The target is bacterial dihydrofolate reductase.

Target sequence: MPEIVLIAAVASNRVIGRDNKMIWNIPEDMAHFKALTAGHCVLMGRKTWESLPPHFRPLPGRRNIVISRQENYAAPGAEVADSLENGLQLASTDGTVFIIGGEQVYRQAMAVADRLEITEVALEPEGDAWFPEIPAVDWREVQKNTPSSQSGTGFSFVTYRRK

Starting binder sequence: DFARQIQFIRLFFDDDPAAALSMVKELLRELRRAPDFPDKEEKERFLRELEELLEEVEKMDAEERRKRR

Computed backbone of the complex, before any changes:
């Protein structure tokens, strides 16, 4: 089985999105996402797939897997699986698979994830999608980097590993 | 959102210059035809940014085509 990693930018109130869109713009976080996921498998729900700009759908340089329960859902350039379990089976030959959203996929994947790469964003925006709680009994913070913010929005890159 | 789309292009154009080129051209067309853009100064800033990106992405795309020969 691959190493299963959840990667997300999460506000202080755990918001990750609104209307299927990211609600802040942190260039350092997008660069971080690109650097960590480059060359690896990325796995996402249908709504996250549909939120990608059409010109960069699939995300280039990465194997894209989309979770959809819709029969015969077409995701040109990506592989489609009807469940998280089946999506992870498709990725069984990859070294690492990054779960990149959305809320339902994150919630399901928390039970099987090996590592969390969380960008903790110092905002409390309104939103309609949340990252699941990270129970301290199950997860240990193993690394935290707090770069200078060009936009002025505070953020940290935090790595968690399952205890 | 034009700012987010421009950022997407800046990060990924070296991975897929052809896709980036197509997207820059589409955004320029859309922005030039936006009669209701609320902030004229911001519109001009986006236009300058996209025109600079267009030049950079065209150069990268042309370089990639040469390497395929």
């Amino acid at each position: 089985m691959p190493e299963i990693v959840l990667i997300a930018a999460v506000a202080s109130n755990r918001v990750i999105g609104r209307d299927n869109k990211m609600i802040w713009n942190i260039p350092e976080d997008m660069a971080h996402f690109k650097a960590l996921t480059a060359g690896h498998c990325v796995l996402m729900g249908r709504k996250t797939w549909e939120s990608l700009p059409p010109h960069f759908r699939p995300l280039p340089g990465r194997r894209n897997i989309v979770i959809s329960r819709q029969e015969n859902y077409a995701a040109p350039g990506a592989e489609v699986a009807d469940s998280l379990e089946n999506g992870l089976q498709l990725a069984s030959t990859d070294g690492t698979v990054f779960i990149i959203g959305g809320e339902q996929v994150y919630r399901q994947a928390m039970a099987v994830a090996d590592r969390l790469e969380i960008t903790e964003v110092a905002l409390e925006p309104e939103g309609d999608a949340w990252f699941p709680e990270i129970p301290a009994v199950d997860w240990r913070e193993v690394q935290k980097n707090t770069p200078s913010s060009q936009s002025g929005t505070g953020f940290s890159f935090v790595t968690y590993r399952r205890k | 959102d034009f700012a987010r789309q421009i950022q997407f292009i800046r990060l990924f154009f070296d991975d897929d210059p052809a896709a980036a080129l197509s997207m820059v051209k589409e955004l320029l067309r859309e922005l030039r035809r936006a009669p209701d853009f609320p902030d004229k100064e911001e519109k001009e800033r986006f236009l300058r940014e996209l025109e600079e990106l267009l030049e950079e992405v065209e150069k990268m795309d042309a370089e990639e085509r040469r390497k395929r020969r």

All structures and binding effects described here are model predictions, not experimental findings.

## Round 1

Q: In the binder's first helix, Q7 rests on target P27 and M30, and F8 on target M30, P53, F56 and L59. What do Q7T and F8V do?

A: The predicted effect is negative, so the starting design remains the current lead. T7 adds a hydrogen bond to target N25, but V8 loses P53 and L59. Valine may be too small for this hydrophobic patch.

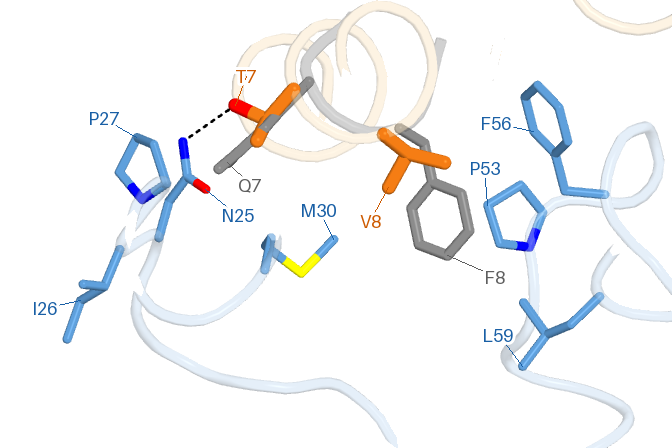
F8V and Q7T near target N25, M30 and F56, with old side chains gray, new ones orange and target residues blue. Here and below, any dashes link polar atoms that lie close in one sampled model; some don't hold up in repeat predictions, and the text doesn't count them.

## Round 2

Q: Binder R4 grazes target M22 and S51, I9 grazes F56, F8 fills the hydrophobic patch, and L11 touches M30, A31 and K34. What about R4E, F8R, I9V and L11I?

A: Together they have a strongly negative predicted effect, and no reliable pose emerges. Arginine's charge among nonpolar residues is a plausible cause, though no change is isolated.

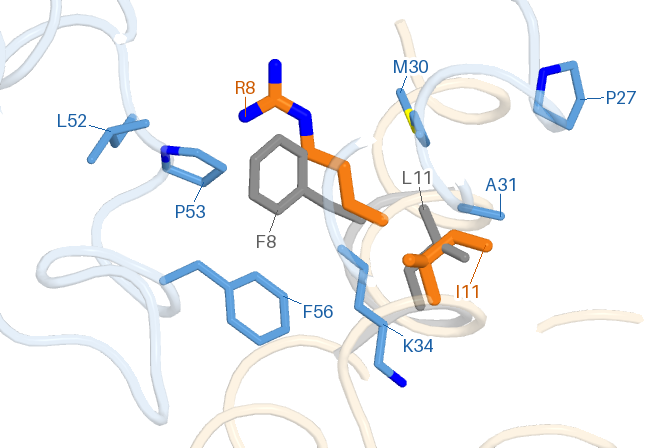
F8R and L11I near target M30, K34 and F56.

## Round 3

Q: Binder F8 lies in that patch, while A20, in the second helix, just brushes target F56. How do F8Y and A20R fare?

A: The predicted effect is strongly negative, with the binder's placement uncertain. A long, charged residue at 20 might crowd target F56, but this pair cannot separate that from tyrosine's added hydroxyl.

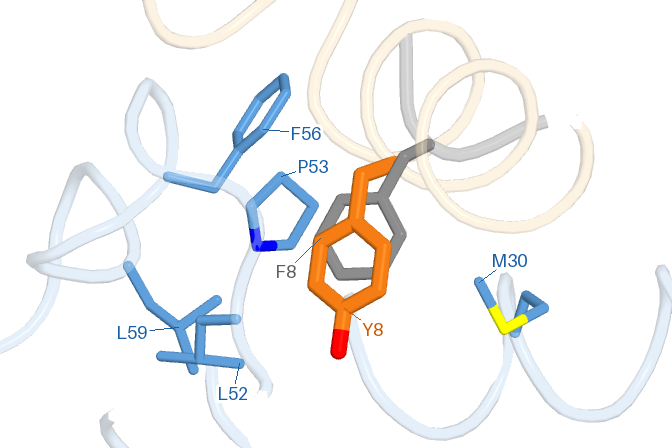
F8Y near target M30, P53 and F56.

## Round 4

Q: Binder Q7 and L11 flank target M30, S22 hydrogen-bonds to H55, and M23 covers P53, H55 and F56. What follows from Q7I, L11I, S22D and M23I?

A: A negative effect is predicted. I11 keeps its neighbors, but I7 loses target P27, D22 makes no lasting contact, and I23 retains only H55. Binder D15 also loses its salt bridge to target K34. These losses seem to outweigh new contacts at binder R4, Q5 and F12.

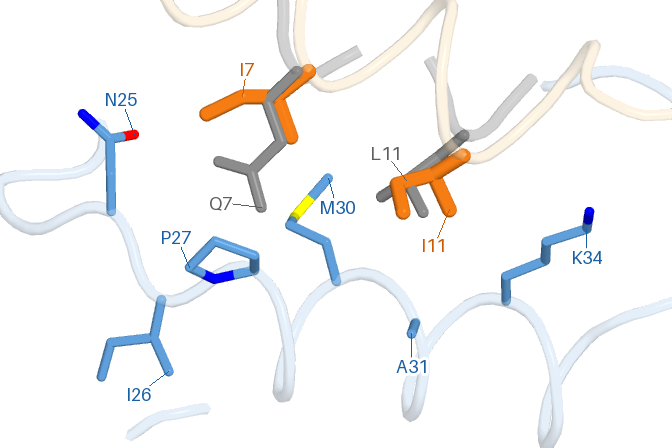
L11I and Q7I near target P27, M30 and K34.

## Round 5

Q: Binder L11 leans on target M30 and A31, and its backbone hydrogen-bonds to K34. What does L11K do?

A: Its predicted effect is strongly negative, leaving no dependable pose. Lysine probably suffers from bringing a positive charge beside target K34 and nonpolar M30.

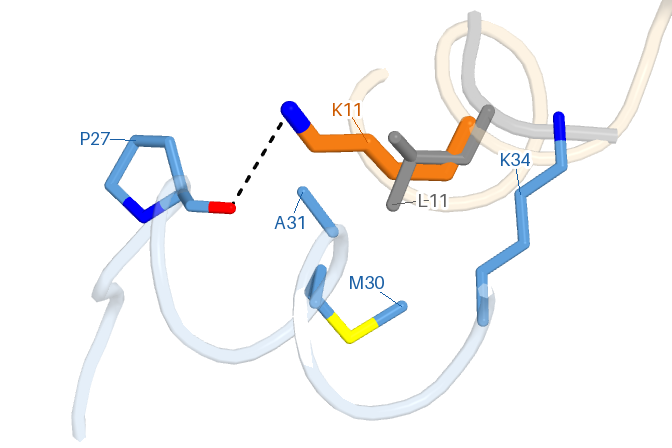
L11K beside target M30, A31 and K34.

## Round 6

Q: Binder F12 sits against target K34, F56 and P60, and E26 hydrogen-bonds to H55. How do F12L and E26Q turn out?

A: The predicted effect is negative, and the binder cannot be placed with confidence. Losing either the aromatic ring or the acid could be responsible.

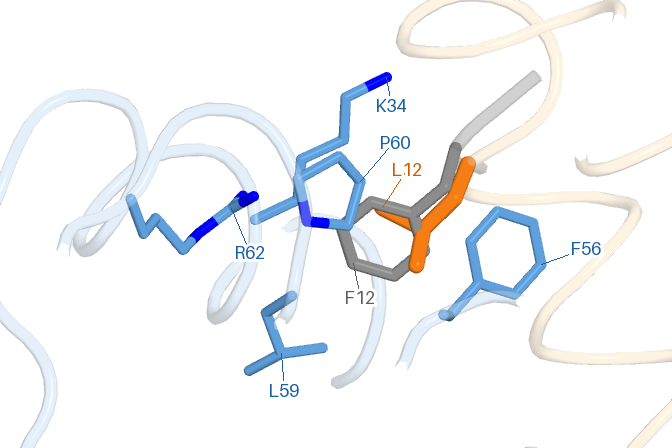
F12L near target K34, F56 and P60.

## Round 7

Q: Binder L11 contacts target M30, A31 and K34. What happens with L11T?

A: The predicted effect is positive, and this becomes the current lead. T11 gives up target A31 but keeps M30 and the backbone bond to K34. Binder F12 trades target P60 for M30 and F33, and binder A19 reaches F56, although D15 loses its salt bridge to K34. A small, uncharged side chain may let the helix settle more snugly.

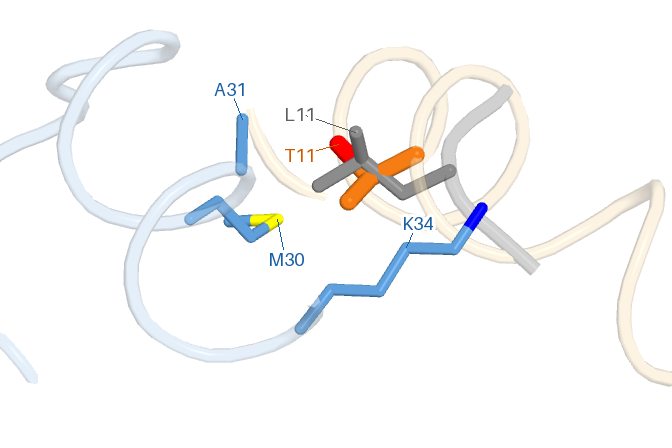
L11T beside target M30, A31 and K34.

## Round 8

Q: In the current lead, F8 touches target M30, P53 and F56. What does F8I bring?

A: A strongly negative predicted effect. Both I8 and binder F12 lose target M30, and binder A19 loses F56. Like valine, isoleucine is hydrophobic but branched near the backbone, and probably cannot span the patch as a ring does.

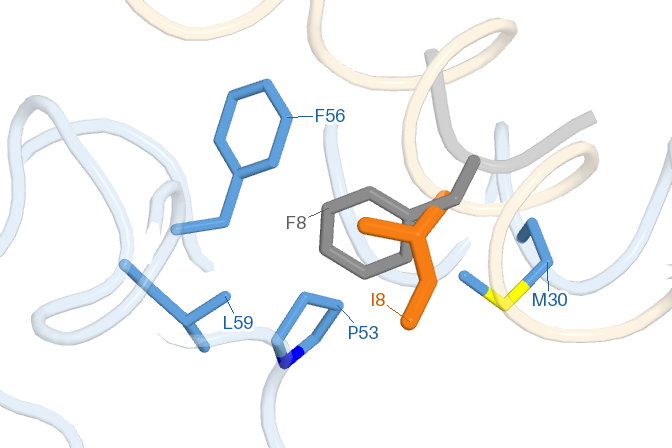
F8I near target M30, P53 and F56.

## Round 9

Q: Binder D16, in the loop after the first helix, rests on target P60. What is the result of D16T?

A: The effect is predicted to be negative. T16 adds target F56, but binder A19 and A20 lose it, and F12 loses M30. The branched side chain may displace its neighbors.

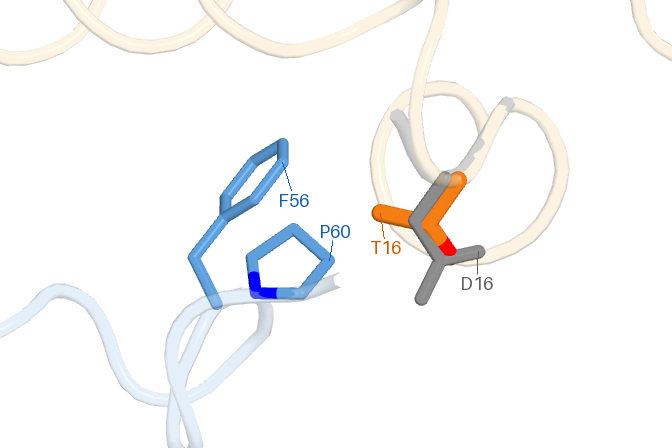
D16T beside target F56 and P60.

## Round 10

Q: Binder D15 and D16 both touch target P60, and D15 now forms a salt bridge with R62. What do D15E and D16A do?

A: Their predicted effect is positive, and both enter the current lead. E15 keeps its target partners and adds packing against K34, while A16 touches F56 and P60. A longer acid may fit better between the two basic residues, and alanine may fit without crowding. Neither is tested alone.

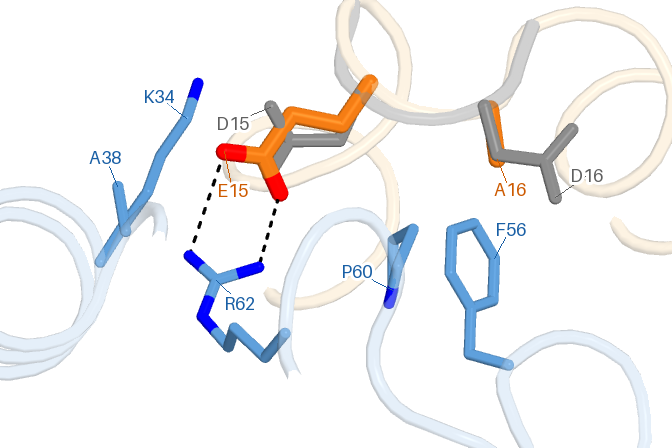
D15E and D16A near target K34, F56, P60 and R62.

## Round 11

Q: Binder F12 now contacts target F33, K34 and F56. How does F12L fare alone?

A: Here the predicted effect is negative. L12 picks up target P60 but loses F33, and binder A20 parts from F56. The larger ring seems better able to reach both target phenylalanines.

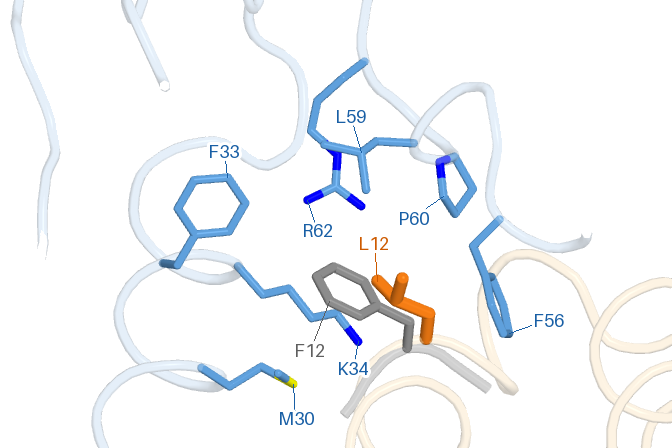
F12L near target F33, K34, F56 and P60.

## Round 12

Q: Binder R4 packs against target M22 and bonds to its backbone, while E15 touches K34 and P60 and pairs with R62. What comes of R4K and E15H?

A: The predicted effect is strongly negative, with no trustworthy pose. Histidine lacks the negative charge that complements target R62, a likely cause, though R4K may contribute.

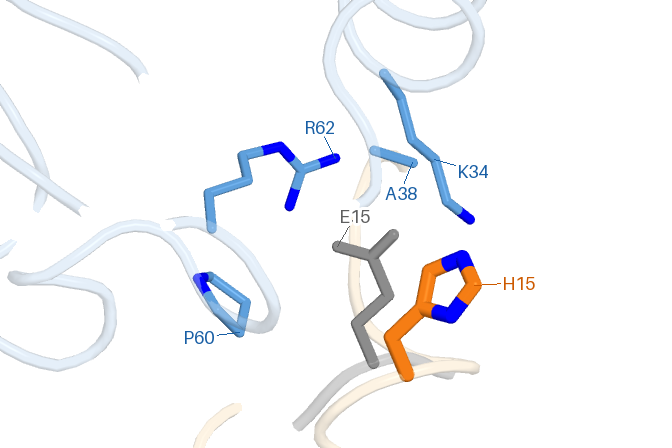
E15H, laid onto the current lead's pose, near target K34, P60 and R62.

## Round 13

Q: Binder F8 touches target M30, P53 and F56, and M23 touches P53, H55 and F56. What about F8Y with M23F?

A: The predicted effect is neutral, and the current lead stays. Both new rings keep the same target partners. Tyrosine can evidently fit at 8, which casts suspicion on A20R in round 3, though that background differed.

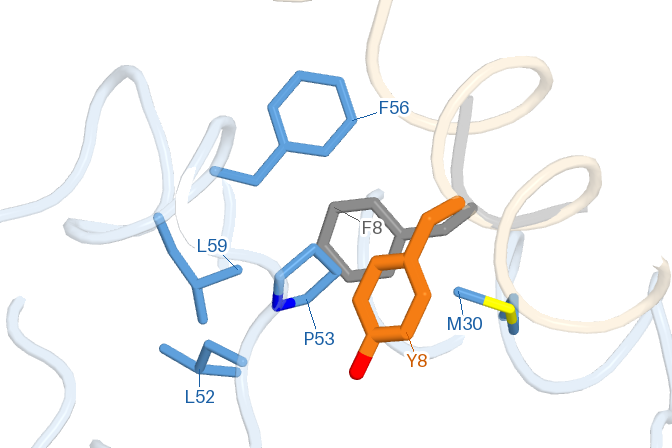
F8Y near target M30, P53 and F56.

## Round 14

Q: Binder M23 lies across target P53, H55 and F56. What does M23E do?

A: Again the predicted effect is neutral, and the change is not kept. E23 loses target F56 but hydrogen-bonds to the side chain and backbone of H55, while binder E26 loses its own bond there. The gains and losses may cancel.

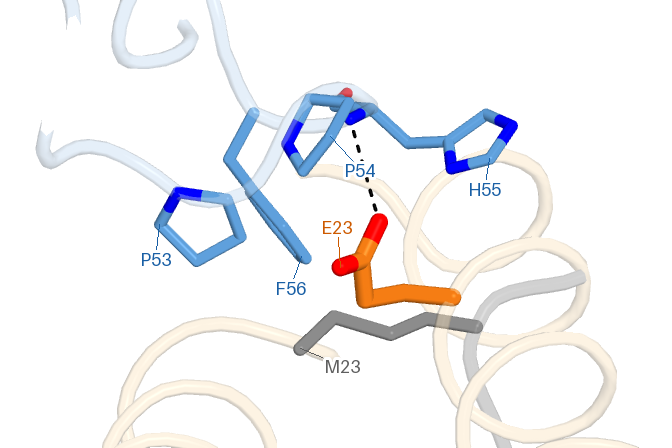
M23E beside target P53, H55 and F56.

## Round 15

Q: Binder E15 touches target K34 and P60 and forms a salt bridge with R62. What happens with E15Q?

A: A strongly negative effect is predicted, and the pose becomes uncertain. Glutamine is nearly glutamate's shape but uncharged, so the charge appears to be what matters.

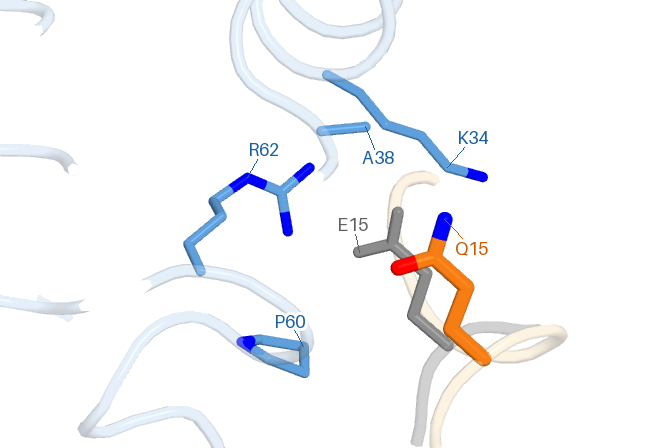
E15Q, laid onto the current lead's pose, near target K34, P60 and R62.

## Round 16

Q: Binder R4 contacts target M22, Q7 touches N25, P27 and M30, and F8 and M23 share P53 and F56. How do R4I, Q7T, F8Y and M23F fare together?

A: The predicted effect is positive, and all four join the current lead. I4 gives up a hydrogen bond but packs against target M22 and N25, T7 hydrogen-bonds to N25, and both rings keep their positions' partners. Since F8Y with M23F was neutral, the gain probably involves R4I, Q7T or both, perhaps helped by the rings.

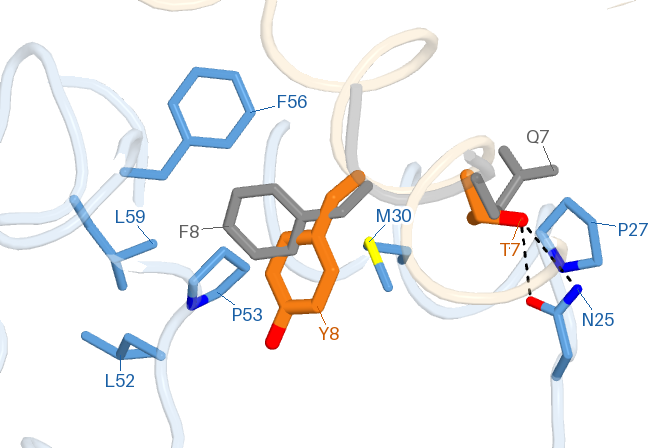
F8Y and Q7T near target N25, M30, P53 and F56.

## Round 17

Q: Binder A3 bonds through its backbone to target N25, E15 pairs with R62, F23 covers P53, H55 and F56, and E26 bonds to H55. What follows from A3F, E15M, F23Q and E26I?

A: The predicted effect is strongly negative. F3 adds packing on target N25, but M15 loses the salt bridge, Q23 retains only H55, and I26 hardly reaches it. The missing charge at 15 fits earlier rounds, though the other changes may share the cost.

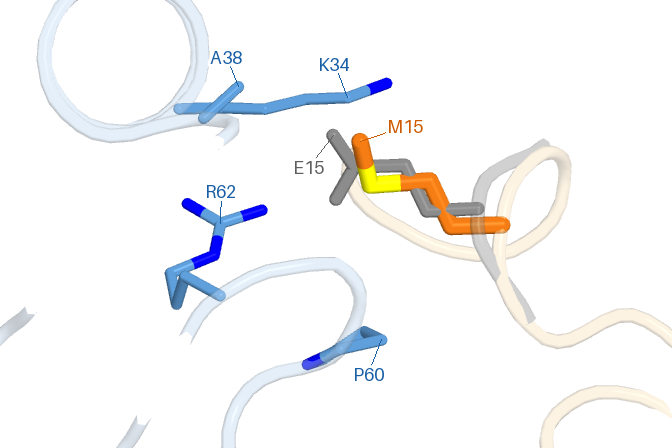
E15M near target K34, P60 and R62.

## Round 18

Q: Binder D36, in a loop, and K67, in the third helix, make no lasting target contact. What do D36R and K67R do?

A: Their predicted effect is neutral, and neither is kept. Both arginines also stay off the target, which likely explains the result.

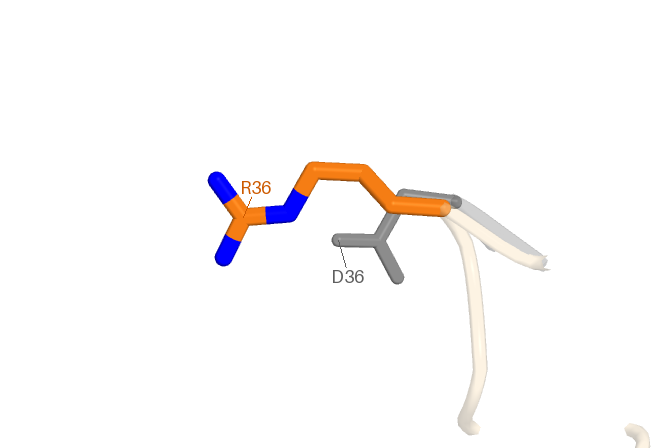
D36R, with no target residue near enough to draw.

## Round 19

Q: Binder P35, in that loop, and R68, in the third helix, also lack steady target contacts. What about P35R and R68K?

A: The predicted effect is neutral, so the current lead stands. Neither new side chain engages the target.

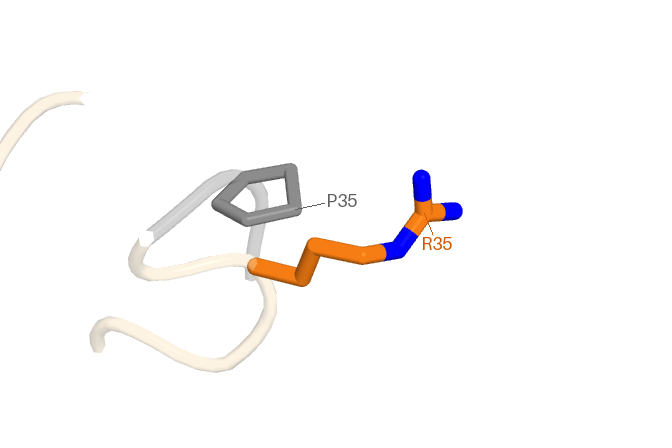
P35R, with no target residue near enough to draw.

## What the target wants

The best design comes from round 16 and carries R4I, Q7T, F8Y, L11T, D15E, D16A and M23F. Its predicted improvement over the start is large, and its modelled interface is confident.

Final binder sequence: DFAIQITYIRTFFDEAPAAALSFVKELLRELRRAPDFPDKEEKERFLRELEELLEEVEKMDAEERRKRR

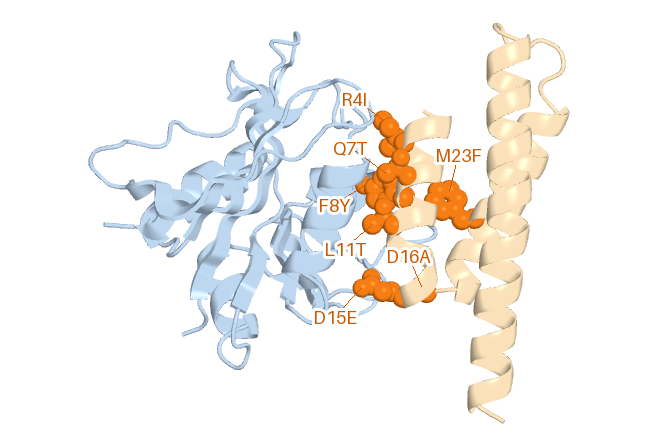
The whole final complex, with the target pale blue, the binder pale orange and the changed side chains as orange spheres.

The predictions favor aromatic rings at binder positions 8 and 12, covering target M30, F33, P53 and F56. Beside them, they favor a small, uncharged threonine at 11 and an acid at 15 to pair with target R62, while binder D14 pairs with K34. Binder I4 and T7 suit the edge at target M22 and N25, though their benefit appears only in combination.

Alanines at binder 16, 19 and 20 lie close against target P60 or F56. Position 23 accepts methionine, phenylalanine or glutamate near target P53 and H55, and binder S22 and E26 hydrogen-bond to H55.

The predictions argue against aliphatic replacements for the rings at 8 and 12, lysine at 11, threonine at 16 and any loss of charge at 15, and less certainly against arginine at 8 or 20. The changes tried away from the interface offer no predicted gain.